The target was a GyrI-like domain-containing protein from Proteiniclasticum.

Target sequence: MIPEIALKQQGYQPIMSIRTVTRMEDLPKLIGEKFMRIDRYLKDLGVENSGAPFVAYYNLDMAKLDVEIGFPVEDILPGEGEMCPGELPEGPWVTTLYEGPYEGMKVAYEAMMAWMAVNGWEVAGPYYEMYLNSPDEVKPEKLMTRIEVVVKKAEEESHGMFRND

Starting nanobody, numbered sequentially along the chain: QVQLVESGGGLVQPGGSLRLSCAASGFLFRFYAMNWYRQVPGQGLEWVTSIGTDGSTNYADSVKGRFTVSRDNPKSTVSLQMNSLKPEDTGVYYCMALSPPVRYGGHWGQGTQVTVSS

This is the structural model for those sequences.
């Protein structure tokens, strides 16, 4: 079954995050460590995150992944060290909900890419994975991950521009 | 069905050049970052270069200035121009296509042999 794919308009959403470069092999440990560090910092500030923790992927280079690991927050907060205040990109995003083991997410991404191709959307920013629950809470079949991508309408560009497709 | 088929390998003398090609089918090529890896005798699998969906490139230090990666999205191909080849470049070169989720690998080709020997 193909997951439900939707277009949404992302509004103002402050975040606290760490942006770093890593190898794919190191990524699972890095994600866990950075989530714990940000969670501790937010607790030290006396605030709670306003939604699910996320990882944003800015490229697809397994040896030099450019990733952002973070939490949404209610209001902009001061940074500390590698932890930086920021905002999610505003504008159109394509979104879908995936239920299942993480290794099965490729089906949802493929459905999303097919939907974007048919509906004339192009990737215009990072891919987001929002982890709605965790392996510590549920069995792999019950993991819930919201998968989103920043998009732009595929339209004819000014002369001299080349589209990557 | 997904296929990645490498070609262009062979035997070449030190200082020579080869151009590898990888033909892709069965997936939406423009959404995939393309990579070259190599299996060098006596070593594990080594990343060589990548080219992102936006055309941006990255290279391993050992090949910078000698190798050039390019992609042709209408033809669903990625190419690797290898110049100034050295014996240590000998190995099986694999094309790999990656889309999210990055943690669970991508599509791999069968490999093509490159041998640099006098």
């Amino acid at each position: 079954m193909i997951p439900e794919i939707a277009l949404k308009q992302q509004g103002y959403q402050p975040i606290m995050s760490i942006r770093t470069v890593t190898r794919m092999e190191d990524l699972p440990k890095l994600i866990g460590e950075k989530f714990m560090r940000i969670d501790r910092y937010l607790k030290d500030l006396g605030v709670e995150n306003s939604g699910a923790p996320f990882v944003a992927y800015y490229n697809l280079d397994m040896a030099k992944l450019d990733v952002e690991i973070g939490f949404p927050v209610e209001d902009i907060l001061p940074g500390e060290g590698e932890m930086c205040p920021g905002e999610l990109p505003e504008g159109p995003w394509v979104t879908t909900l995936y239920e299942g083991p993480y290794e099965g997410m490729k089906v949802a991404y493929e459905a999303m890419m097919a939907w974007m191709a048919v509906n004339g959307w192009e990737v215009a920013g990072p891919y987001y994975e929002m982890y709605l629950n965790s392996p510590d809470e549920v069995k792999p079949e019950k993991l819930m991950t919201r998968i989103e991508v920043v998009v732009k309408k595929a339209e004819e560009e000014s002369h001299g521009m080349f589209r990557n497709d | 069905q997904v296929q990645l088929v490498e070609s262009g390998g062979g035997l070449v003398q030190p200082g020579g050049s080869l151009r590898l090609s990888c033909a892709a089918s069965g997936f939406l090529f423009r959404f995939y970052a393309m990579n070259w890896y190599r299996q060098v005798p006596g070593q594990g699998l080594e990343w060589v270069t990548s080219i992102g969906t936006d055309g941006s490139t990255n290279y391993a230090d050992s090949v910078k200035g000698r190798f050039t990666v390019s992609r042709d999205n209408p033809k669903s191909t990625v190419s690797l121009q290898m110049n100034s080849l050295k014996p240590e470049d000998t190995g099986v070169y694999y094309c790999m296509a990656l889309s999210p989720p990055v943690r669970y690998g991508g599509h791999w080709g069968q490999g093509t042999q490159v041998t640099v020997s006098s």

Every structure and every gain, loss or lack of change described here was computed, not measured.

## Mutant 1

L28T+S56T+R103P was predicted to bind far worse than the starting design. In the original binder, Leu28 of CDR1 lay against target Met113 and Ala114, Arg103 of CDR3 lay against target Leu27, and Ser56 of CDR2 had no consistent partner. The mutant could not be placed reliably on the target, and the loss could not be assigned to any one swap.

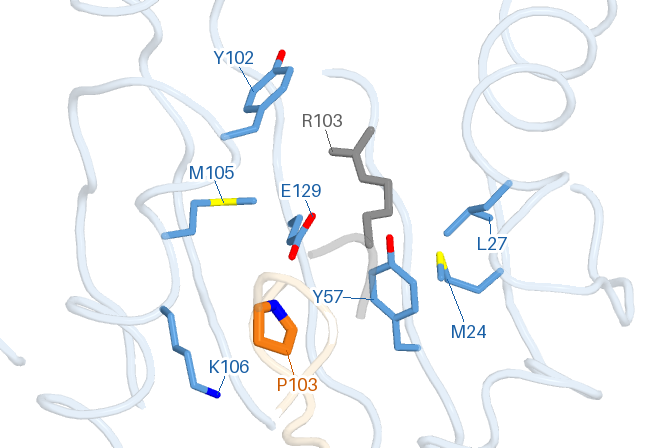
R103P overlaid on the earlier pose near target Met24, Leu27 and Tyr57, with the old side chain gray, the new one orange and target residues blue. These views use one predicted model apiece and draw its polar contacts as dashes; the discussion ignores those that don't recur across predictions.

## Mutant 2

P100Y+Y104K+H107D came out far behind the starting design in the prediction. All three positions were in CDR3, where Pro100 had met target Leu60, Tyr109 and Tyr127, Tyr104 had met Tyr102 and Glu103, and His107 had met Lys106. The swaps changed bulk and charge together, and no dependable binding arrangement emerged to separate their effects.

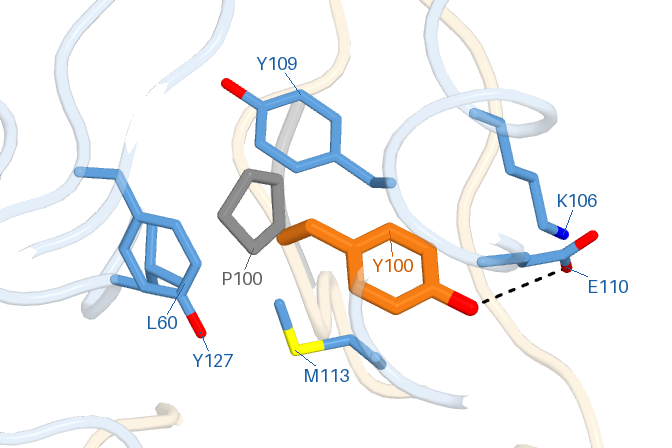
P100Y with target Leu60, Tyr109 and Tyr127.

## Mutant 3

With R103W alone, the modelled interaction got weaker. The binder's flexible Arg103 had rested on Leu27 in a target helix, whereas the tryptophan mutant had no well-defined position. A broad, rigid ring may have been hard to accommodate there, even beside a nonpolar partner.

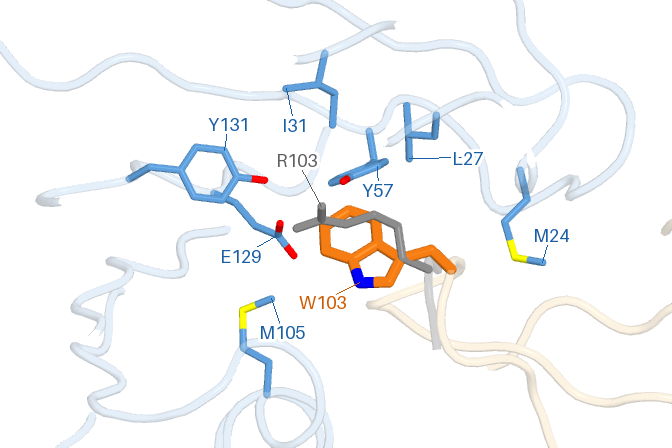
R103W with target Met24, Leu27 and Ile31.

## Mutant 4

L98F made the nanobody less likely to bind, by the model. Leu98 in CDR3 had nestled against Leu60 and Met62 of a target loop. Phenylalanine was also hydrophobic, but its placement was uncertain, suggesting that shape mattered here and that a flat ring fitted less well.

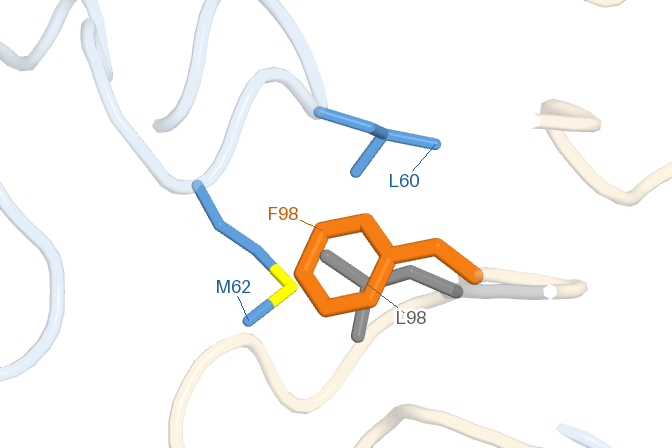
L98F with target Leu60 and Met62.

## Mutant 5

P101G was predicted to destabilize the complex. Binder Pro101 had sat on the target helix carrying Met105, Lys106 and Tyr109, and the mutant gave no trustworthy geometry. Glycine removed the ring and freed the backbone, which probably cost both nonpolar contact and CDR3 rigidity. The starting design remained the current lead.

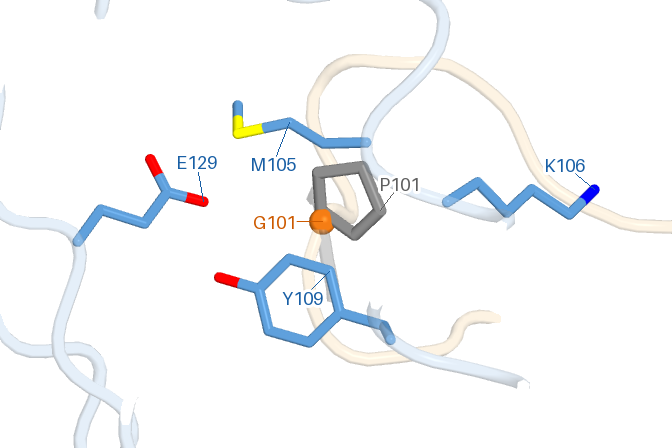
P101G with target Met105, Lys106 and Tyr109.

## Mutant 6

F27L+L28W+A33G was predicted to bind better and became the current lead. With these CDR1 swaps, the nanobody shifted on the target. Binder Phe27 had lacked a regular partner, while the new Leu27 hydrogen-bonded through its backbone to target Asn164. Trp28 left the Met113 and Ala114 site of Leu28, lay on target Val123 and Ala124, and hydrogen-bonded to the backbone of Asp165.

Binder Ala33 had simply touched target Leu60, but Gly33 formed a backbone-to-backbone hydrogen bond with it, perhaps because losing the methyl group allowed a closer approach. The unchanged binder Phe31 left target Met113, Met116 and Val123 for Tyr58 and Asn59, and also bonded to the Leu60 backbone. No single swap could be credited with the gain.

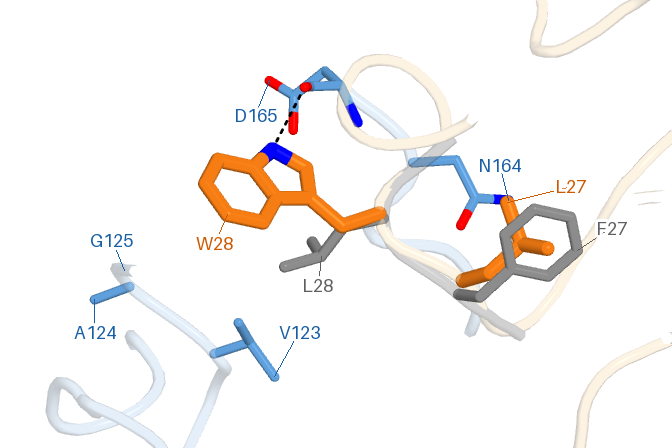
L28W and F27L, with the old binder overlaid on the new pose, near target Val123, Ala124, Asn164 and Asp165.

## Mutant 7

L98I came out far ahead of the current lead in the prediction and replaced it. In the shifted pose, binder Leu98 touched target Met24, Leu60 and Met62, and Ile98 kept the same partners. Elsewhere, binder Thr53 in CDR2 gained a hydrogen bond to target Asn59. Isoleucine branches closer to the backbone and may have seated the loop better, although the contacts alone did not explain so large a gain.

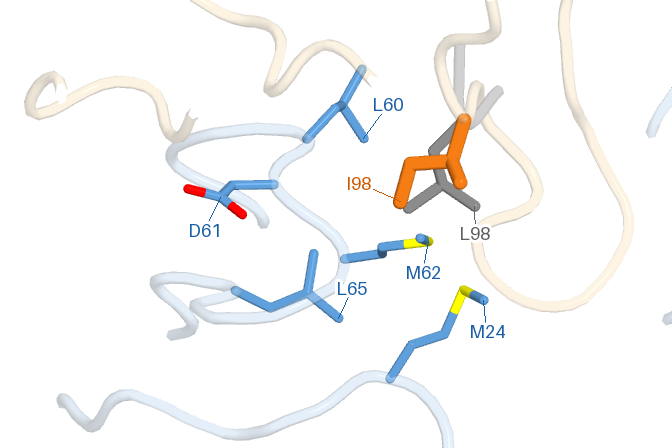
L98I with target Met24, Leu60 and Met62.

## Mutant 8

Y104L made the modelled interaction much weaker than that of the current lead. Binder Tyr104 had lain across Tyr102 and Glu103 in a target helix, but leucine reached only Glu103. The hydrogen bond from binder Thr53 to target Asn59 also disappeared. The aromatic ring probably provided reach and a flat surface that leucine could not match.

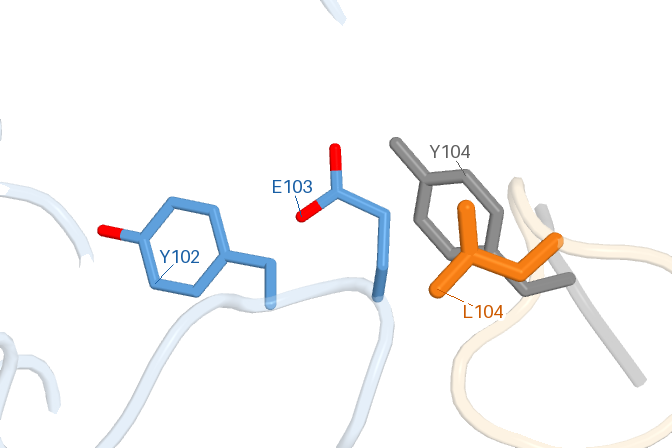
Y104L with target Tyr102 and Glu103.

## Mutant 9

Y32K left the nanobody much less likely to bind, by the model. In the current lead, Tyr32 of CDR1 covered target Leu60, and with lysine no convincing arrangement was found. A flexible, charged side chain was plausibly a poor substitute for a ring against this nonpolar residue.

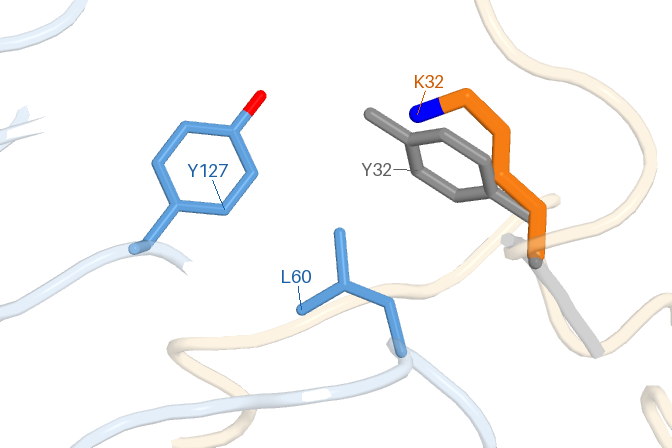
Y32K overlaid on the earlier pose, with target Leu60 and Tyr127.

## Mutant 10

Y32A+T53A+P101V was predicted to bind far worse than the current lead. The swaps removed the binder's Tyr32 ring from target Leu60, the Thr53 hydroxyl that could bond to target Asn59, and the Pro101 ring from target Met105, Lys106 and Tyr109. Thr53 had also bonded to target Asp61 through its backbone. The mutant's position was unresolved, and any of the swaps could have contributed.

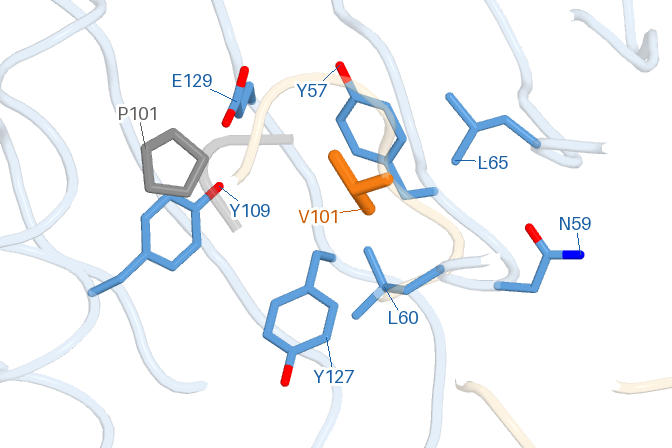
P101V overlaid on the earlier pose, with target Tyr57, Leu60, Tyr109 and Tyr127.

## Mutant 11

For Y32R, the prediction was a strongly destabilized complex. Arginine offered a planar end group in place of the binder tyrosine on target Leu60, yet it gave no reliable placement either. Together with the lysine result, this suggested that the site preferred an uncharged ring to a long, positive side chain.

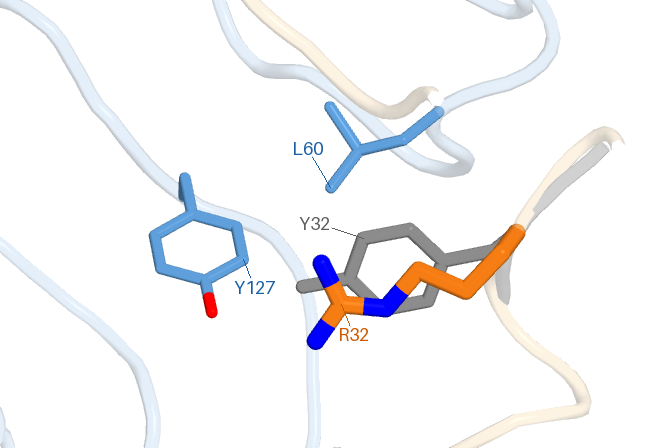
Y32R overlaid on the earlier pose, with target Leu60 and Tyr127.

## Mutant 12

I98K fell far behind the current lead in the prediction. Binder Ile98 had sat among target Met24, Leu60 and Met62, while the lysine mutant could not be positioned with confidence. Burying a charge among these nonpolar side chains would probably have cost hydration without offering a salt bridge in return.

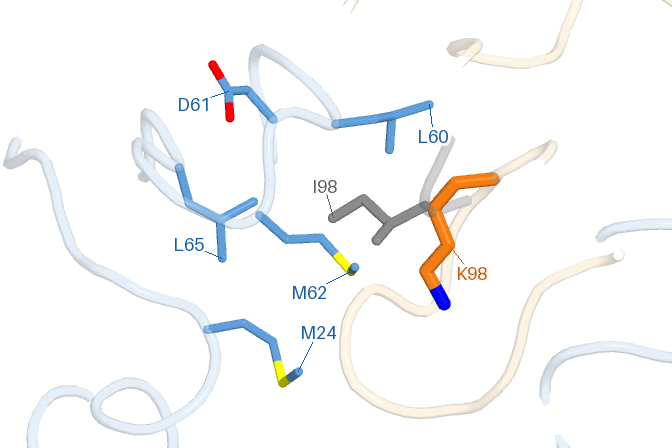
I98K with target Met24, Leu60 and Met62.

## Mutant 13

With I98Y, the modelled interaction became much weaker. Exchanging the compact binder isoleucine at target Met24, Leu60 and Met62 for tyrosine left the binding geometry undetermined. As with phenylalanine earlier, an aromatic ring appeared to be the wrong size or shape for this site.

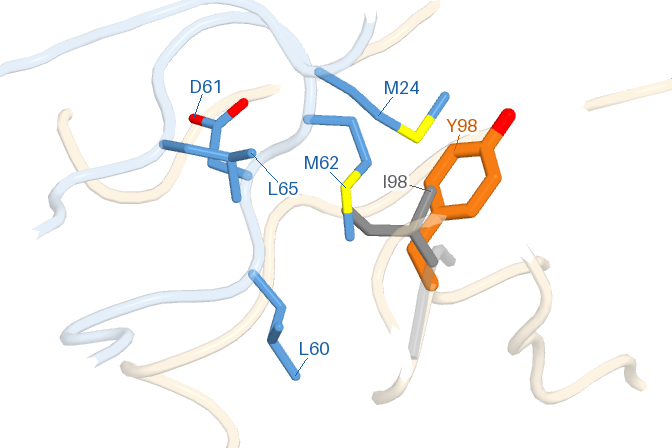
I98Y with target Met24, Leu60 and Met62.

## Mutant 14

R103G was predicted to stabilize the complex, and this mutant became the current lead. Binder Arg103 had by then been lying against target Met24 and Pro28, whereas glycine only grazed Met24. The gain therefore came with less contact. Glycine may have relieved crowding, removed a charge from a nonpolar surface or eased the CDR3 turn. Crowding would also have fitted the earlier predicted loss with tryptophan.

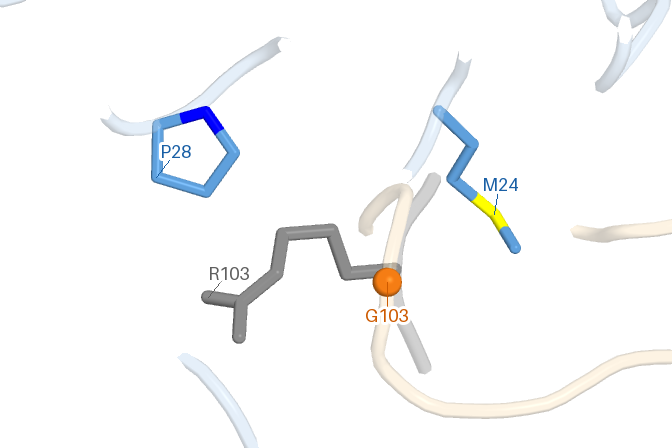
R103G with target Met24 and Pro28.

## Mutant 15

I98Y, now combined with the lead's Gly103, was again predicted to bind far worse. This time the contacts could be read: binder Tyr98 kept target Met62 but lost Met24 and Leu60. Binder Asn35 and Met96 also came away from Met62, while binder Val102 gained contact with it. The ring seemed to disturb the fit around this methionine.

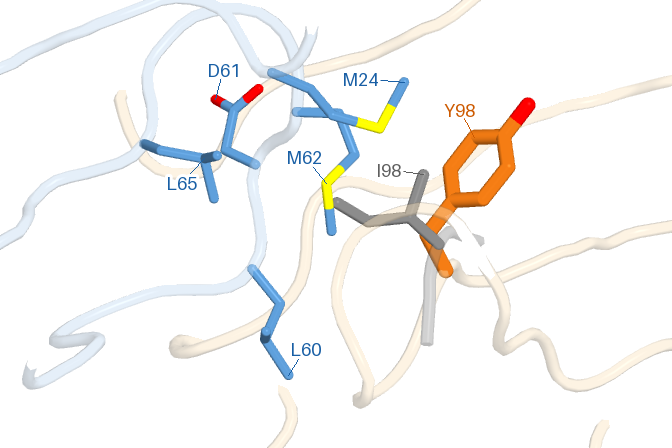
I98Y in the Gly103 design, with target Met24, Leu60 and Met62.

## Mutant 16

The reversion I98L was less likely to bind than the current lead, by the model. Leucine still touched target Met24, Leu60 and Met62. However, binder Asn35 and Met96 lost target Met62, and binder Pro100 lost target Tyr127. This supported the idea that isoleucine helped by positioning other binder residues, since its own partners were the same.

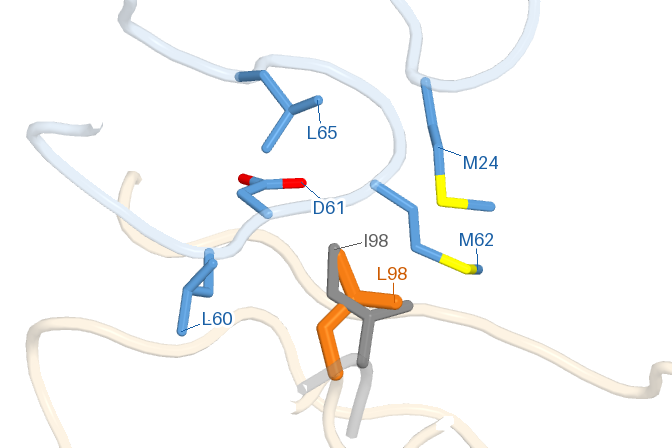
I98L with target Met24, Leu60 and Met62.

## Mutant 17

S50A left the predicted binding essentially unchanged and was not carried forward. Ser50 in CDR2 only brushed target Met62 in the current lead, and alanine had no persistent partner. Binder Asn35 also lost its contact with Met62. Neither that contact nor the serine hydroxyl appeared to be critical in this pose.

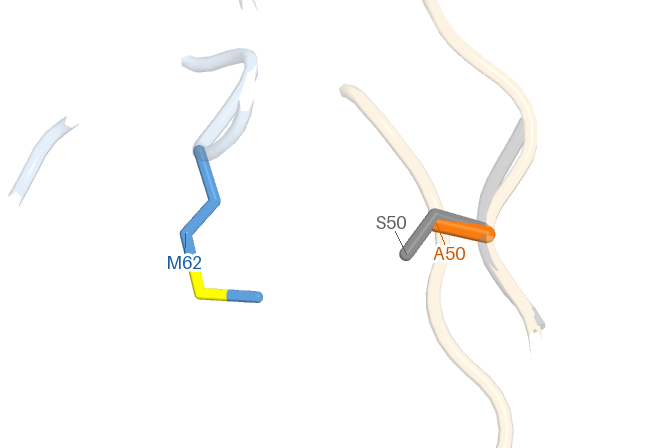
S50A with target Met62.

## Overall result

The best design was mutant 14, which carried F27L+L28W+A33G+L98I+R103G. It was predicted to bind far better than the starting nanobody, and its interface was modelled with confidence.

Best design: QVQLVESGGGLVQPGGSLRLSCAASGLWFRFYGMNWYRQVPGQGLEWVTSIGTDGSTNYADSVKGRFTVSRDNPKSTVSLQMNSLKPEDTGVYYCMAISPPVGYGGHWGQGTQVTVSS

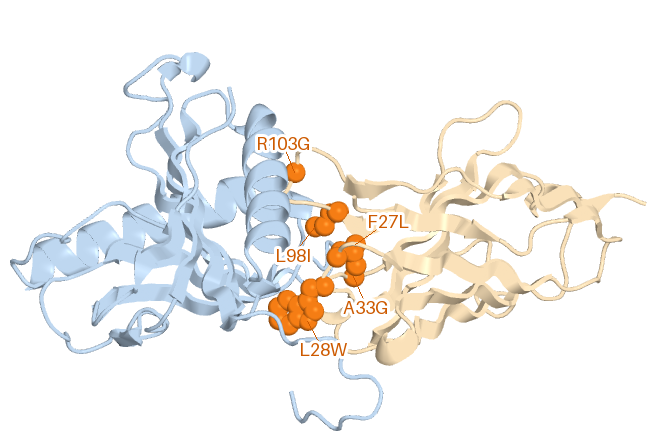
The whole final complex, with the target pale blue, the binder pale orange and the side chains that differ from the start as orange spheres.

## What the predictions favored

The predictions favored a binder built around the target loop from Tyr58 to Met62. The clearest requirement was a compact, branched, nonpolar side chain at binder position 98, against target Met24, Leu60 and Met62. Isoleucine did better than leucine, while phenylalanine, tyrosine and lysine were unfavorable. At binder position 32, tyrosine on target Leu60 was preferred to either positively charged replacement.

Binder Phe31 and Gly33 held the same loop through backbone hydrogen bonds to target Leu60, binder Thr53 bonded to target Asn59 and Asp61, and binder Trp28 covered target Val123 and Ala124. None of these positions was varied alone, so their individual importance remained uncertain.

On the target's helical surface, the predictions favored a rigid proline at binder position 101 against Met105, Lys106 and Tyr109, and a tyrosine at position 104 spanning Tyr102 and Glu103. Glycine was the best residue tried at binder position 103, and position 50 tolerated serine or alanine. The changes to avoid, by the model, were rings at binder positions 98 and 103, positive charge at 32 and 98, and loss of the rings at 101 and 104.